Designing a minibinder for a leucine-rich repeat protein from Snodgrassella

The target is a leucine-rich repeat protein from the bacterium Snodgrassella, and the binder is a 63-residue miniprotein.

Target sequence: MCLRRTQIKELPADLKVGGNLYLNYTGITILPEDLTVNGDLSIYCTKIEKLPENLTVVGNLDASETAITKLPDKFNIKGSICLKDRKINILPDNLQVNGDLDLSNTQINKLPANLNVAGSLNLHNTRINKLRACQPSSCTARSGLA

Starting binder, the first reference: MPKYRPYINKDNDLVLSDEEGRKIIFHFESKKARDEALEYFKKNPMTKKEILKYAIESLSKNQ

Computed backbone of the complex, before any changes:
Amino acid sequence: MCLRRTQIKELPADLKVGGNLYLNYTGITILPEDLTVNGDLSIYCTKIEKLPENLTVVGNLDASETAITKLPDKFNIKGSICLKDRKINILPDNLQVNGDLDLSNTQINKLPANLNVAGSLNLHNTRINKLRACQPSSCTARSGLA
Amino acid sequence: MPKYRPYINKDNDLVLSDEEGRKIIFHFESKKARDEALEYFKKNPMTKKEILKYAIESLSKNQ
């Protein structure tokens, strides 16, 4: 479903969706704080700049091609998360993903210290590309350097 | 605790895969760095938690 920029701009404050919710190409900029989606949520190609702290998605989240630059510190997504979005470059410190995490083609250049991903993690074509294979070359520090 | 096995996929990424098919896919700027990581994970089989910790520590040098 593709709605070009003009139809819906707001959702009810206590919206609960029993299945999938596709908001692709809508004029929506804000999701309700209590939004519950018992299936997949797609906000592809919306003007949304942030996800609500209480967002609940039982299935997968597609947040690609949005204005999102960071994720909230806490949200409840039970499935996989797709963030194929050139604008996102930072992840919250305690990101928990219960499925797969697809960060491919993003500007992510670091991972949060407490990242937990239960499924697969895709870092293809990210700025996370300087993984060192082993400890630095054995290098005895020379004493006396200031 | 499943150990991850390394291989290079058709996109030239380093893939660490467990026996259940879960994958961690790393992108490298150079073939040399990728092949060094491949040999490291061949010699040091790791769990998912250990691999994530290793990746996080390696990237922290980019501060």
């Amino acid at each position: 479903m593709c709605l070009r920029r003009t139809q819906i701009k707001e959702l009810p404050a206590d919206l609960k969706v029993g299945g999938n919710l596709y908001l692709n190409y809508t004029g929506i900029t804000i999701l309700p704080e209590d939004l519950t989606v018992n299936g997949d949520l797609s906000i592809y190609c919306t003007k949304i700049e942030k996800l609500p702290e209480n967002l609940t998605v039982v299935g997968n989240l597609d947040a690609s091609e949005t204005a999102i630059t960071k994720l909230p510190d806490k949200f409840n997504i039970k499935g996989s998360i797709c963030l194929k979005d050139r604008k996102i470059n930072i992840l919250p410190d305690n990101l928990q993903v219960n499925g797969d995490l697809d960060l491919s083609n993003t500007q992510i250049n670091k991972l949060p210290a407490n990242l937990n991903v239960a499924g697969s993690l895709n870092l293809h074509n990210t700025r996370i590309n300087k993984l060192r294979a082993c400890q630095p070359s054995s290098c005895t520090a020379r004493s006396g350097l200031a | 605790m499943p150990k991850y096995r390394p291989y290079i996929n058709k996109d030239n990424d380093l893939v660490l895969s467990d026996e259940e098919g879960r994958k961690i896919i790393f992108h490298f700027e150079s073939k040399k760095a990728r092949d060094e990581a491949l040999e490291y994970f061949k010699k040091n089989p790791m769990t998912k938690k250990e691999i994530l910790k290793y990746a996080i520590e390696s990237l922290s040098k980019n501060q």

The structures and the verdicts on binding below are all computed, and no experiment stands behind them.

The first design makes one change, F26I. Phe26 sits on the binder's third strand, where its ring packs against the target's Leu123 and Leu131. The design is predicted to bind more weakly, so the reference stays. The model no longer places Ile26 with confidence, leaving no new contacts to read. A likely reason is that isoleucine is smaller and lacks the flat aromatic face that covered the two leucines.

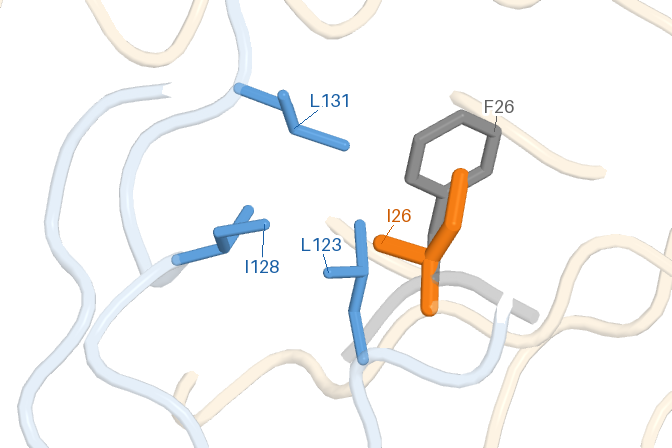
F26I beside the target's Leu123, Ile128 and Leu131, with the old side chain in gray, the new one in orange and target residues in blue. In every panel, a dashed line is a polar contact in that particular model; a bond that most other predictions lack is treated as absent in the text.

Next comes K48P/L59I, both on the second helix. Lys48 uses its side chain to hydrogen-bond to the target's backbone at Val117 and Ala118, while Leu59 packs on Leu111 and Ile128. The pair is expected to reduce affinity, and the reference is kept. Neither new residue has a reliable modelled position. Proline cannot offer lysine's hydrogen bonds and tends to disrupt helices, which may explain the loss, though the two changes cannot be separated.

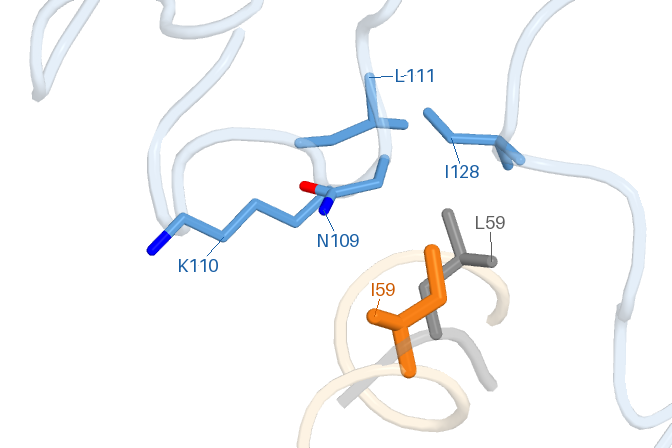
L59I near the target's Asn109, Lys110, Leu111 and Ile128.

D11I/L59M works at two separate places. Asp11, in a loop, only grazes the target's His124; Leu59 packs on Leu111 and Ile128. This design is predicted to improve binding and becomes the new reference. Ile11 now packs on His124, and Met59 reaches Ile128 and Lys130. Elsewhere, Glu29 gains contact with Lys130 but loses a side-chain hydrogen bond to Asn129. Added nonpolar contact probably helps, but the shares of the two changes are unknown.

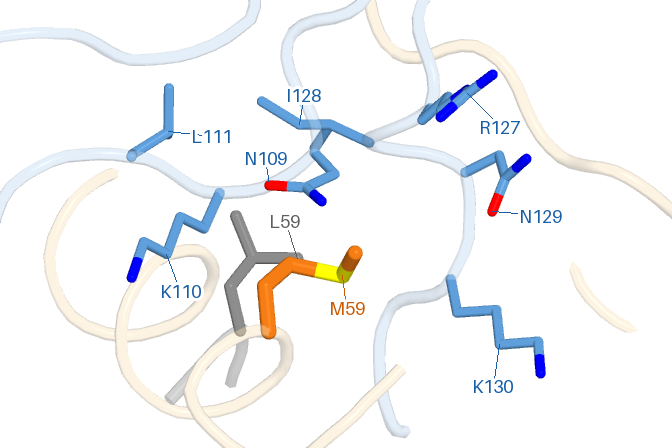
L59M with the target's Asn109, Lys110, Leu111, Arg127, Ile128, Asn129 and Lys130.

Three changes follow together: E29H/E57G/K61Y. In the reference, Glu29 pairs backbone to backbone with the target's Asn129 and forms a salt bridge with Lys130. Glu57 and Lys61 have no steady contact. The result is a predicted loss, and the reference stands. His29 keeps only packing on Asn129, Gly57 gains a backbone hydrogen bond with Asn109, and Tyr61 finds nothing steady. The whole pose shifts as well. Losing a negative charge beside Lys130 is a plausible part of the cost.

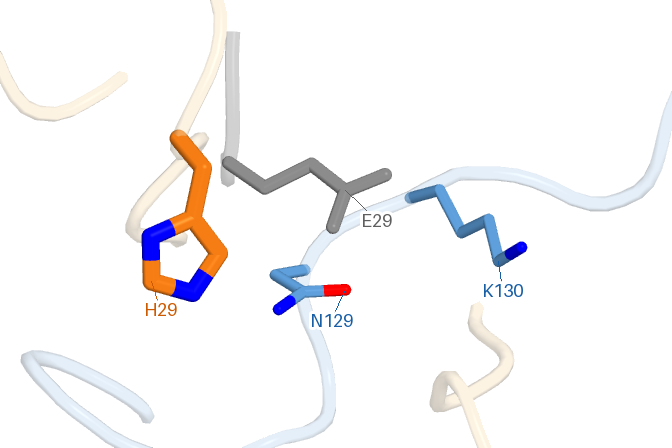
E29H beside the target's Asn129 and Lys130.

K23I/E36S/I56V touches the third strand and both helices. Lys23 holds the target's Ser120 and Leu121 through its backbone alone, Glu36 brushes Ala133, and Ile56 packs on Leu111, Pro112 and Ala113. The design is inferior by the score and is not carried forward. Ile23 keeps both backbone links and Ser36 makes no steady contact, while Val56 touches only Leu111. Valine's smaller side chain may cover too little here, although the other changes could contribute.

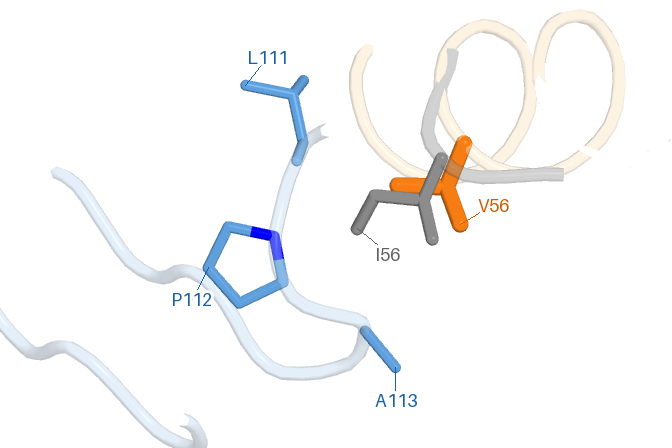
I56V near the target's Leu111, Pro112 and Ala113.

S58Y stands alone. Ser58, on the second helix, packs on the target's Leu131 and uses its side chain to hydrogen-bond to the backbone of Arg132. With tyrosine there, the design is predicted to bind more weakly, and the reference remains. Tyr58 pairs with Arg132 backbone to backbone but loses the packing on Leu131, and Glu29 loses its packing on Lys130. The large ring seems to find no good surface of its own in this setting.

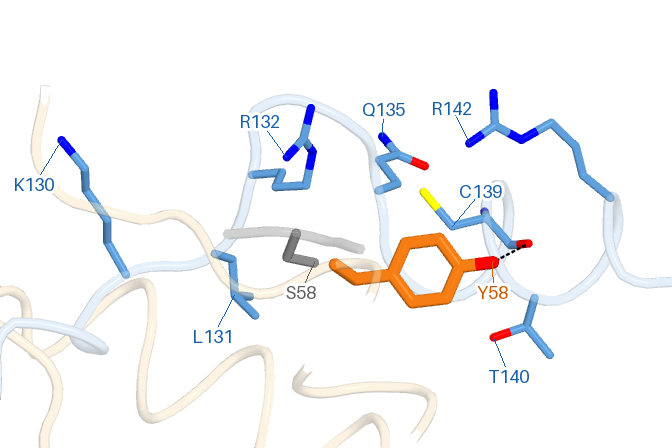
S58Y with the target's Lys130, Leu131, Arg132, Gln135, Cys139, Thr140 and Arg142.

The same change returns in company as Y40F/S58Y/K61P. Tyr40, on the first helix, packs on the target's Ala133; Ser58 has the contacts just described; Lys61 has none that are steady. This trio is predicted to bind more tightly and becomes the reference. The pose shifts: Phe40 packs on Pro136 and Ser137, Pro61 meets Asn109, and Tyr58 now lies against Cys134, Pro136, Cys139 and Thr140 while keeping its backbone pairing with Arg132. Tyrosine at 58 probably pays only when its ring has such a surface, but which partner change allows this is not shown.

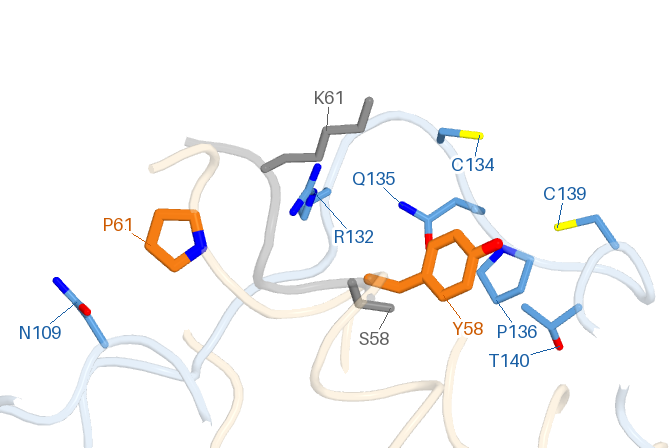
S58Y and K61P around the target's Asn109, Arg132, Cys134, Gln135, Pro136, Cys139 and Thr140.

G21A/N62Q makes two small changes at the edges. Gly21, on the third strand, barely meets the target's Ser120, and Asn62, near the tail, barely meets Arg132. Even so, the predicted loss is large, and the reference holds. Neither new side chain is placed with confidence. The slight contacts of the old residues do not explain so big a drop.

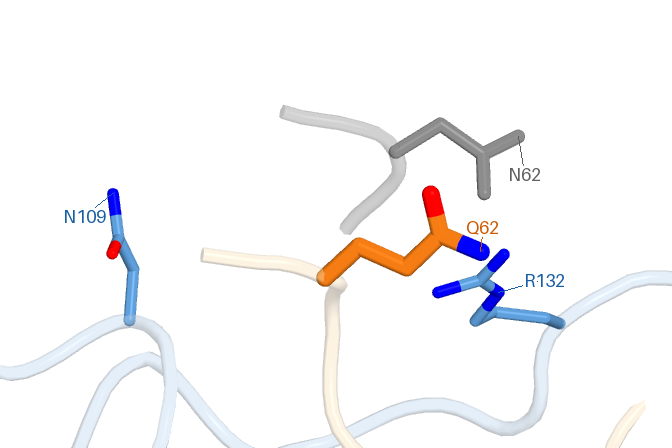
N62Q near the target's Asn109 and Arg132, with the variant laid onto the earlier design's pose.

K23V/E36D revisits two positions. Lys23 still grips Ser120 and Leu121 through its backbone, and Glu36 only skims Leu131. The design is predicted to bind about as well as the reference, which is retained. Val23 keeps both backbone links, while Asp36 loses its faint contact; Phe28 and Glu29 also lose some packing. Since the links at 23 do not use the side chain, the swap there is plausibly easy to absorb.

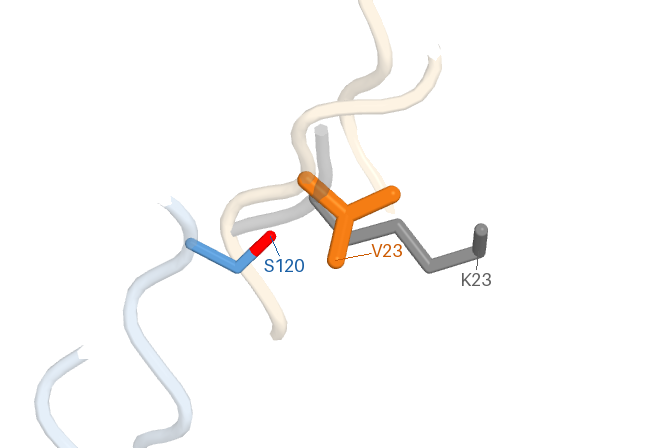
K23V beside the target's Ser120.

P61E changes a single loop residue. Pro61 packs on the target's Asn109 and does little else. Glutamate is predicted to improve binding, and this design becomes the reference. Glu61 pairs with Asn109 through both backbone and side chain, and forms a salt bridge with Arg132. Nearby, the backbone of Met59 and the side chain of Ser60 each gain a hydrogen bond to the target. A negative charge facing Arg132 is the likely benefit, and here no other change shares the credit.

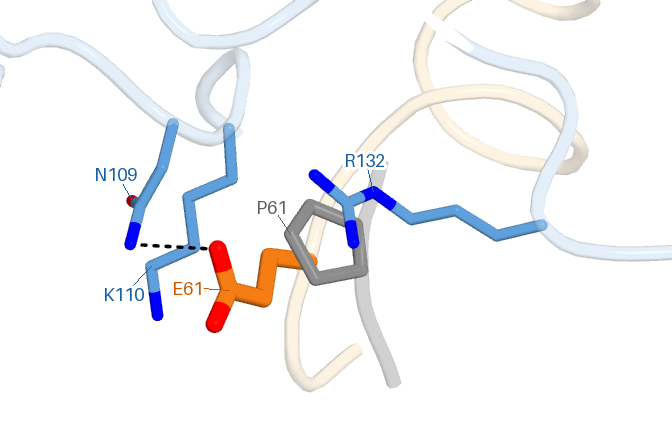
P61E with the target's Asn109, Lys110 and Arg132.

In I25L/E57K/M59Q, Ile25 pairs with the target's Leu121 and Leu123 through its backbone and packs on Asn122. Glu57 has no steady contact, and Met59 packs on Ile128 while its backbone bonds to Arg132. Affinity is expected to fall sharply, so the reference survives. Leu25 keeps its contacts and Lys57 gains none. Gln59 moves to Lys110 and Leu111, and the pose shifts. Putting a polar side chain where methionine met Ile128 may hurt, but the changes are not isolated.

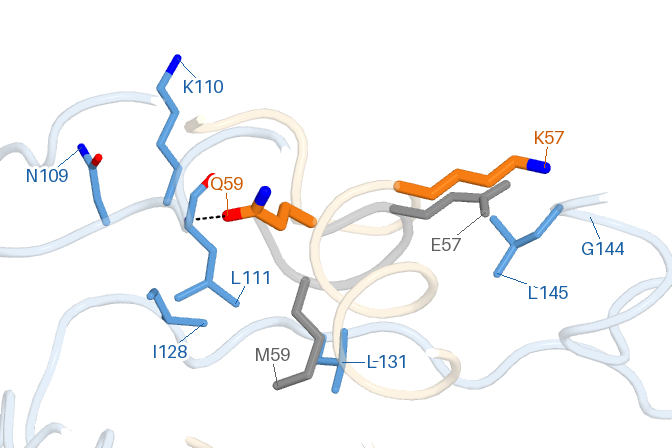
M59Q and E57K near the target's Asn109, Lys110, Leu111, Ile128, Leu131, Gly144 and Leu145.

I24L is a subtle swap on the third strand. Ile24 packs on the target's Leu121. The design is nonetheless predicted to bind far more weakly and is set aside. Leu24 hardly meets Leu121, and contacts made by Leu52, Met59 and Glu61 also fade. The two side chains are equal in size and both nonpolar, so their different shape is the probable issue.

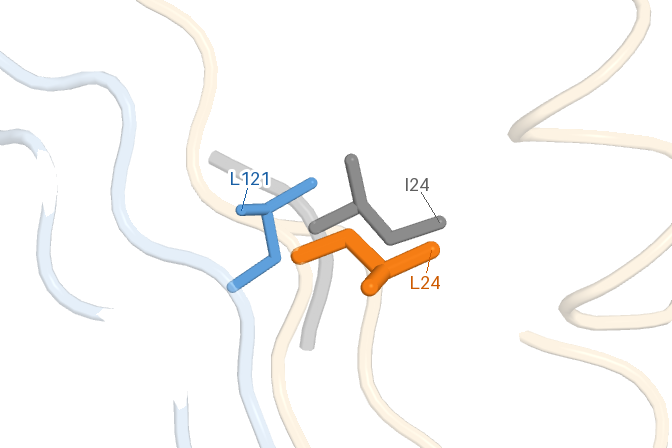
I24L beside the target's Leu121.

E50Y/Y58R/E61Y replaces three residues at once. Glu50 has no steady contact; Tyr58 packs along the target's Ala133 to Pro136; Glu61 bonds to Asn109 and forms its salt bridge with Arg132. The trio is predicted to impair binding severely, leaving the reference in place. Tyr50 adds nothing steady, Arg58 keeps only its backbone pairing with Arg132, and Tyr61 merely grazes that residue. Arginine near Arg132 brings like charges together, while the salt bridge disappears; either could matter.

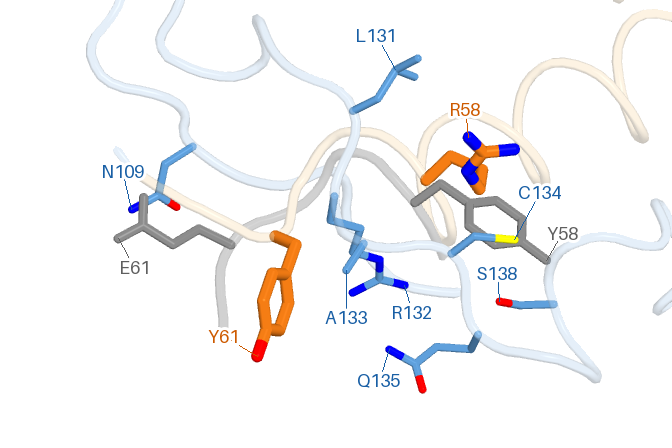
Y58R and E61Y with the target's Asn109, Leu131, Arg132, Ala133, Cys134, Gln135 and Ser138.

D13A/E50S pairs a contact residue with a bystander. Asp13, on the second strand, hydrogen-bonds to the target's His124 and packs on it, whereas Glu50 touches nothing steadily. A large loss is predicted, and the reference persists. Ala13 scarcely reaches His124, and Ser50 is as idle as before. Alanine has no polar group to replace the aspartate's, which probably accounts for much of the drop.

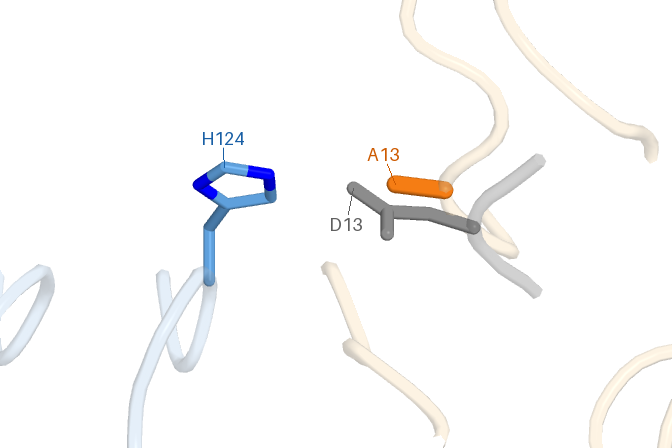
D13A beside the target's His124.

E29Y/S60T changes two loop residues. Glu29 pairs with Asn129 by backbone and with Lys130 by charge; Ser60 packs on Lys110 and bonds to the backbone of Leu111. The design is inferior by the score, and the reference does not change. Tyr29 keeps the backbone pairing but not the salt bridge. Thr60 turns to Asn129 and Lys130, and Glu61 loses its backbone link to Asn109. The missing charge at 29 is one likely cause.

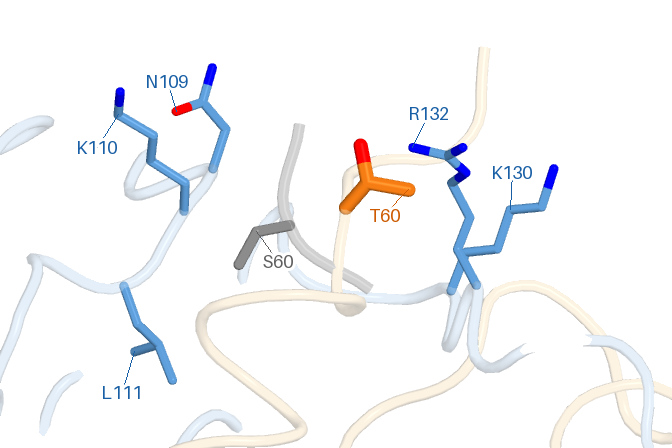
S60T near the target's Asn109, Lys110, Leu111, Lys130 and Arg132.

D13N returns to the second strand, where Asp13 bonds to and packs on His124. Asparagine is close in size and still polar, yet the design is predicted to bind much more weakly and the reference stays. Asn13 keeps the hydrogen bond but loses the packing, and Met59 and Glu61 lose contacts farther away. The negative charge beside the histidine may therefore matter, beyond the hydrogen bond itself.

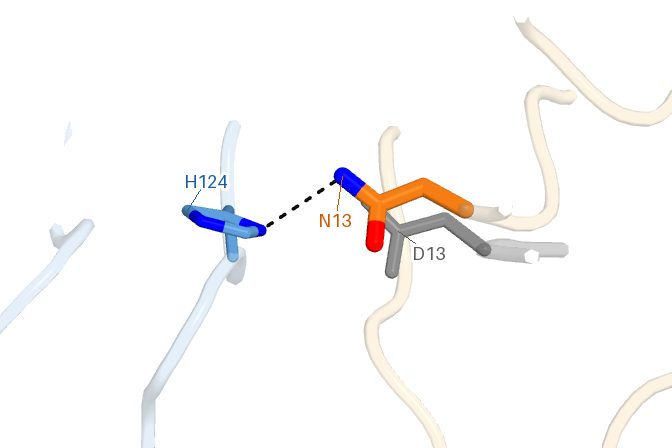
D13N beside the target's His124.

A37G trims the first helix at a residue with no steady target contact. The prediction is essentially level with the reference, which is kept. Gly37 lightly touches Leu131 and Met59 gains packing there, while Tyr58 loses Pro136 and Met59 loses its backbone bond to Arg132. These small gains and losses may roughly cancel.

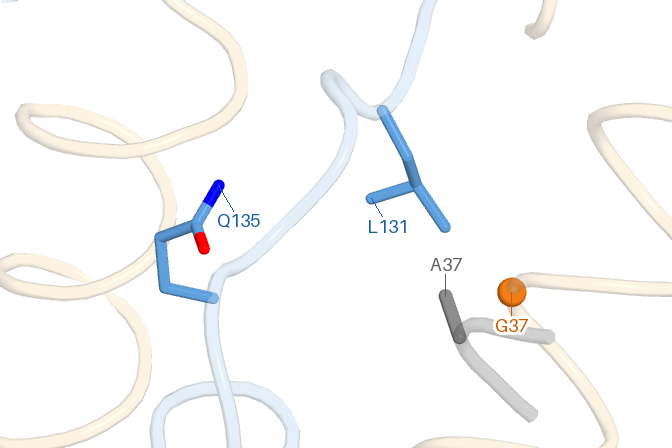
A37G near the target's Leu131 and Gln135.

Finally, R22F/I24L/E61D. Arg22 packs on the target's Gly119, Ile24 on Leu121, and Glu61 holds Asn109 and Arg132. The combination is predicted to bind far more weakly, so it is not adopted. Phe22 moves to Val117, Leu24 packs on Leu121 and Leu123, and Asp61 barely meets Asn109. The pose shifts too. Aspartate has the same charge as glutamate but is shorter, perhaps too short to keep the salt bridge.

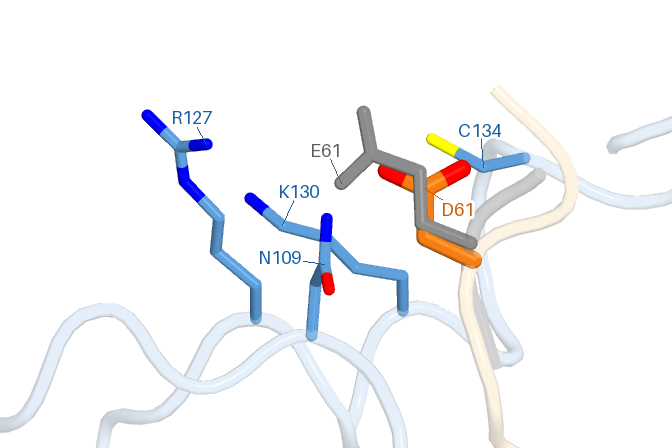
E61D with the target's Asn109, Arg127, Lys130 and Cys134, the old binder laid onto the new pose.

The best design overall is therefore the one that P61E produced. It carries D11I/Y40F/S58Y/L59M/K61E relative to the start and is predicted to bind far more tightly.

Final binder: MPKYRPYINKINDLVLSDEEGRKIIFHFESKKARDEALEFFKKNPMTKKEILKYAIEYMSENQ

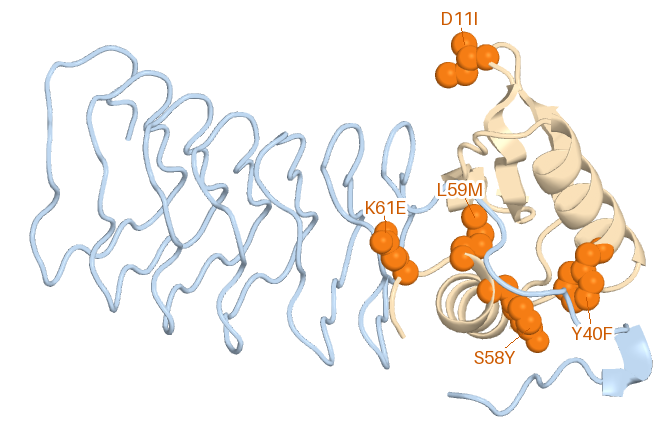
The whole final complex, with the target in pale blue, the binder in pale orange and the side chains that differ from the start as orange spheres.

What does this target want from a binder? The predictions favor a third strand that pairs with Ser120, Leu121 and Leu123 through its backbone. On that strand, position 24 should stay isoleucine and position 26 a large aromatic; position 23 tolerates valine, at least alongside E36D. Position 13 favors aspartate against His124, since both alanine and asparagine fare far worse, though alanine was tried only with E50S.

Near the tail, glutamate at 61 suits Asn109 and Arg132. Tyrosine and aspartate there appear only in losing combinations, as do histidine and tyrosine in place of Glu29, which faces Lys130. Position 59 seems to prefer a flexible nonpolar side chain such as methionine, and tyrosine at 58 appears useful only when its ring can lie along Ala133 to Pro136. Both of those lessons rest partly on combined changes.

The predictions advise against shrinking Phe26, reshaping Ile24 or removing the negative charge at 13. They also urge caution with Gly21 and Asn62: changing both together is costly, for reasons the contacts do not reveal.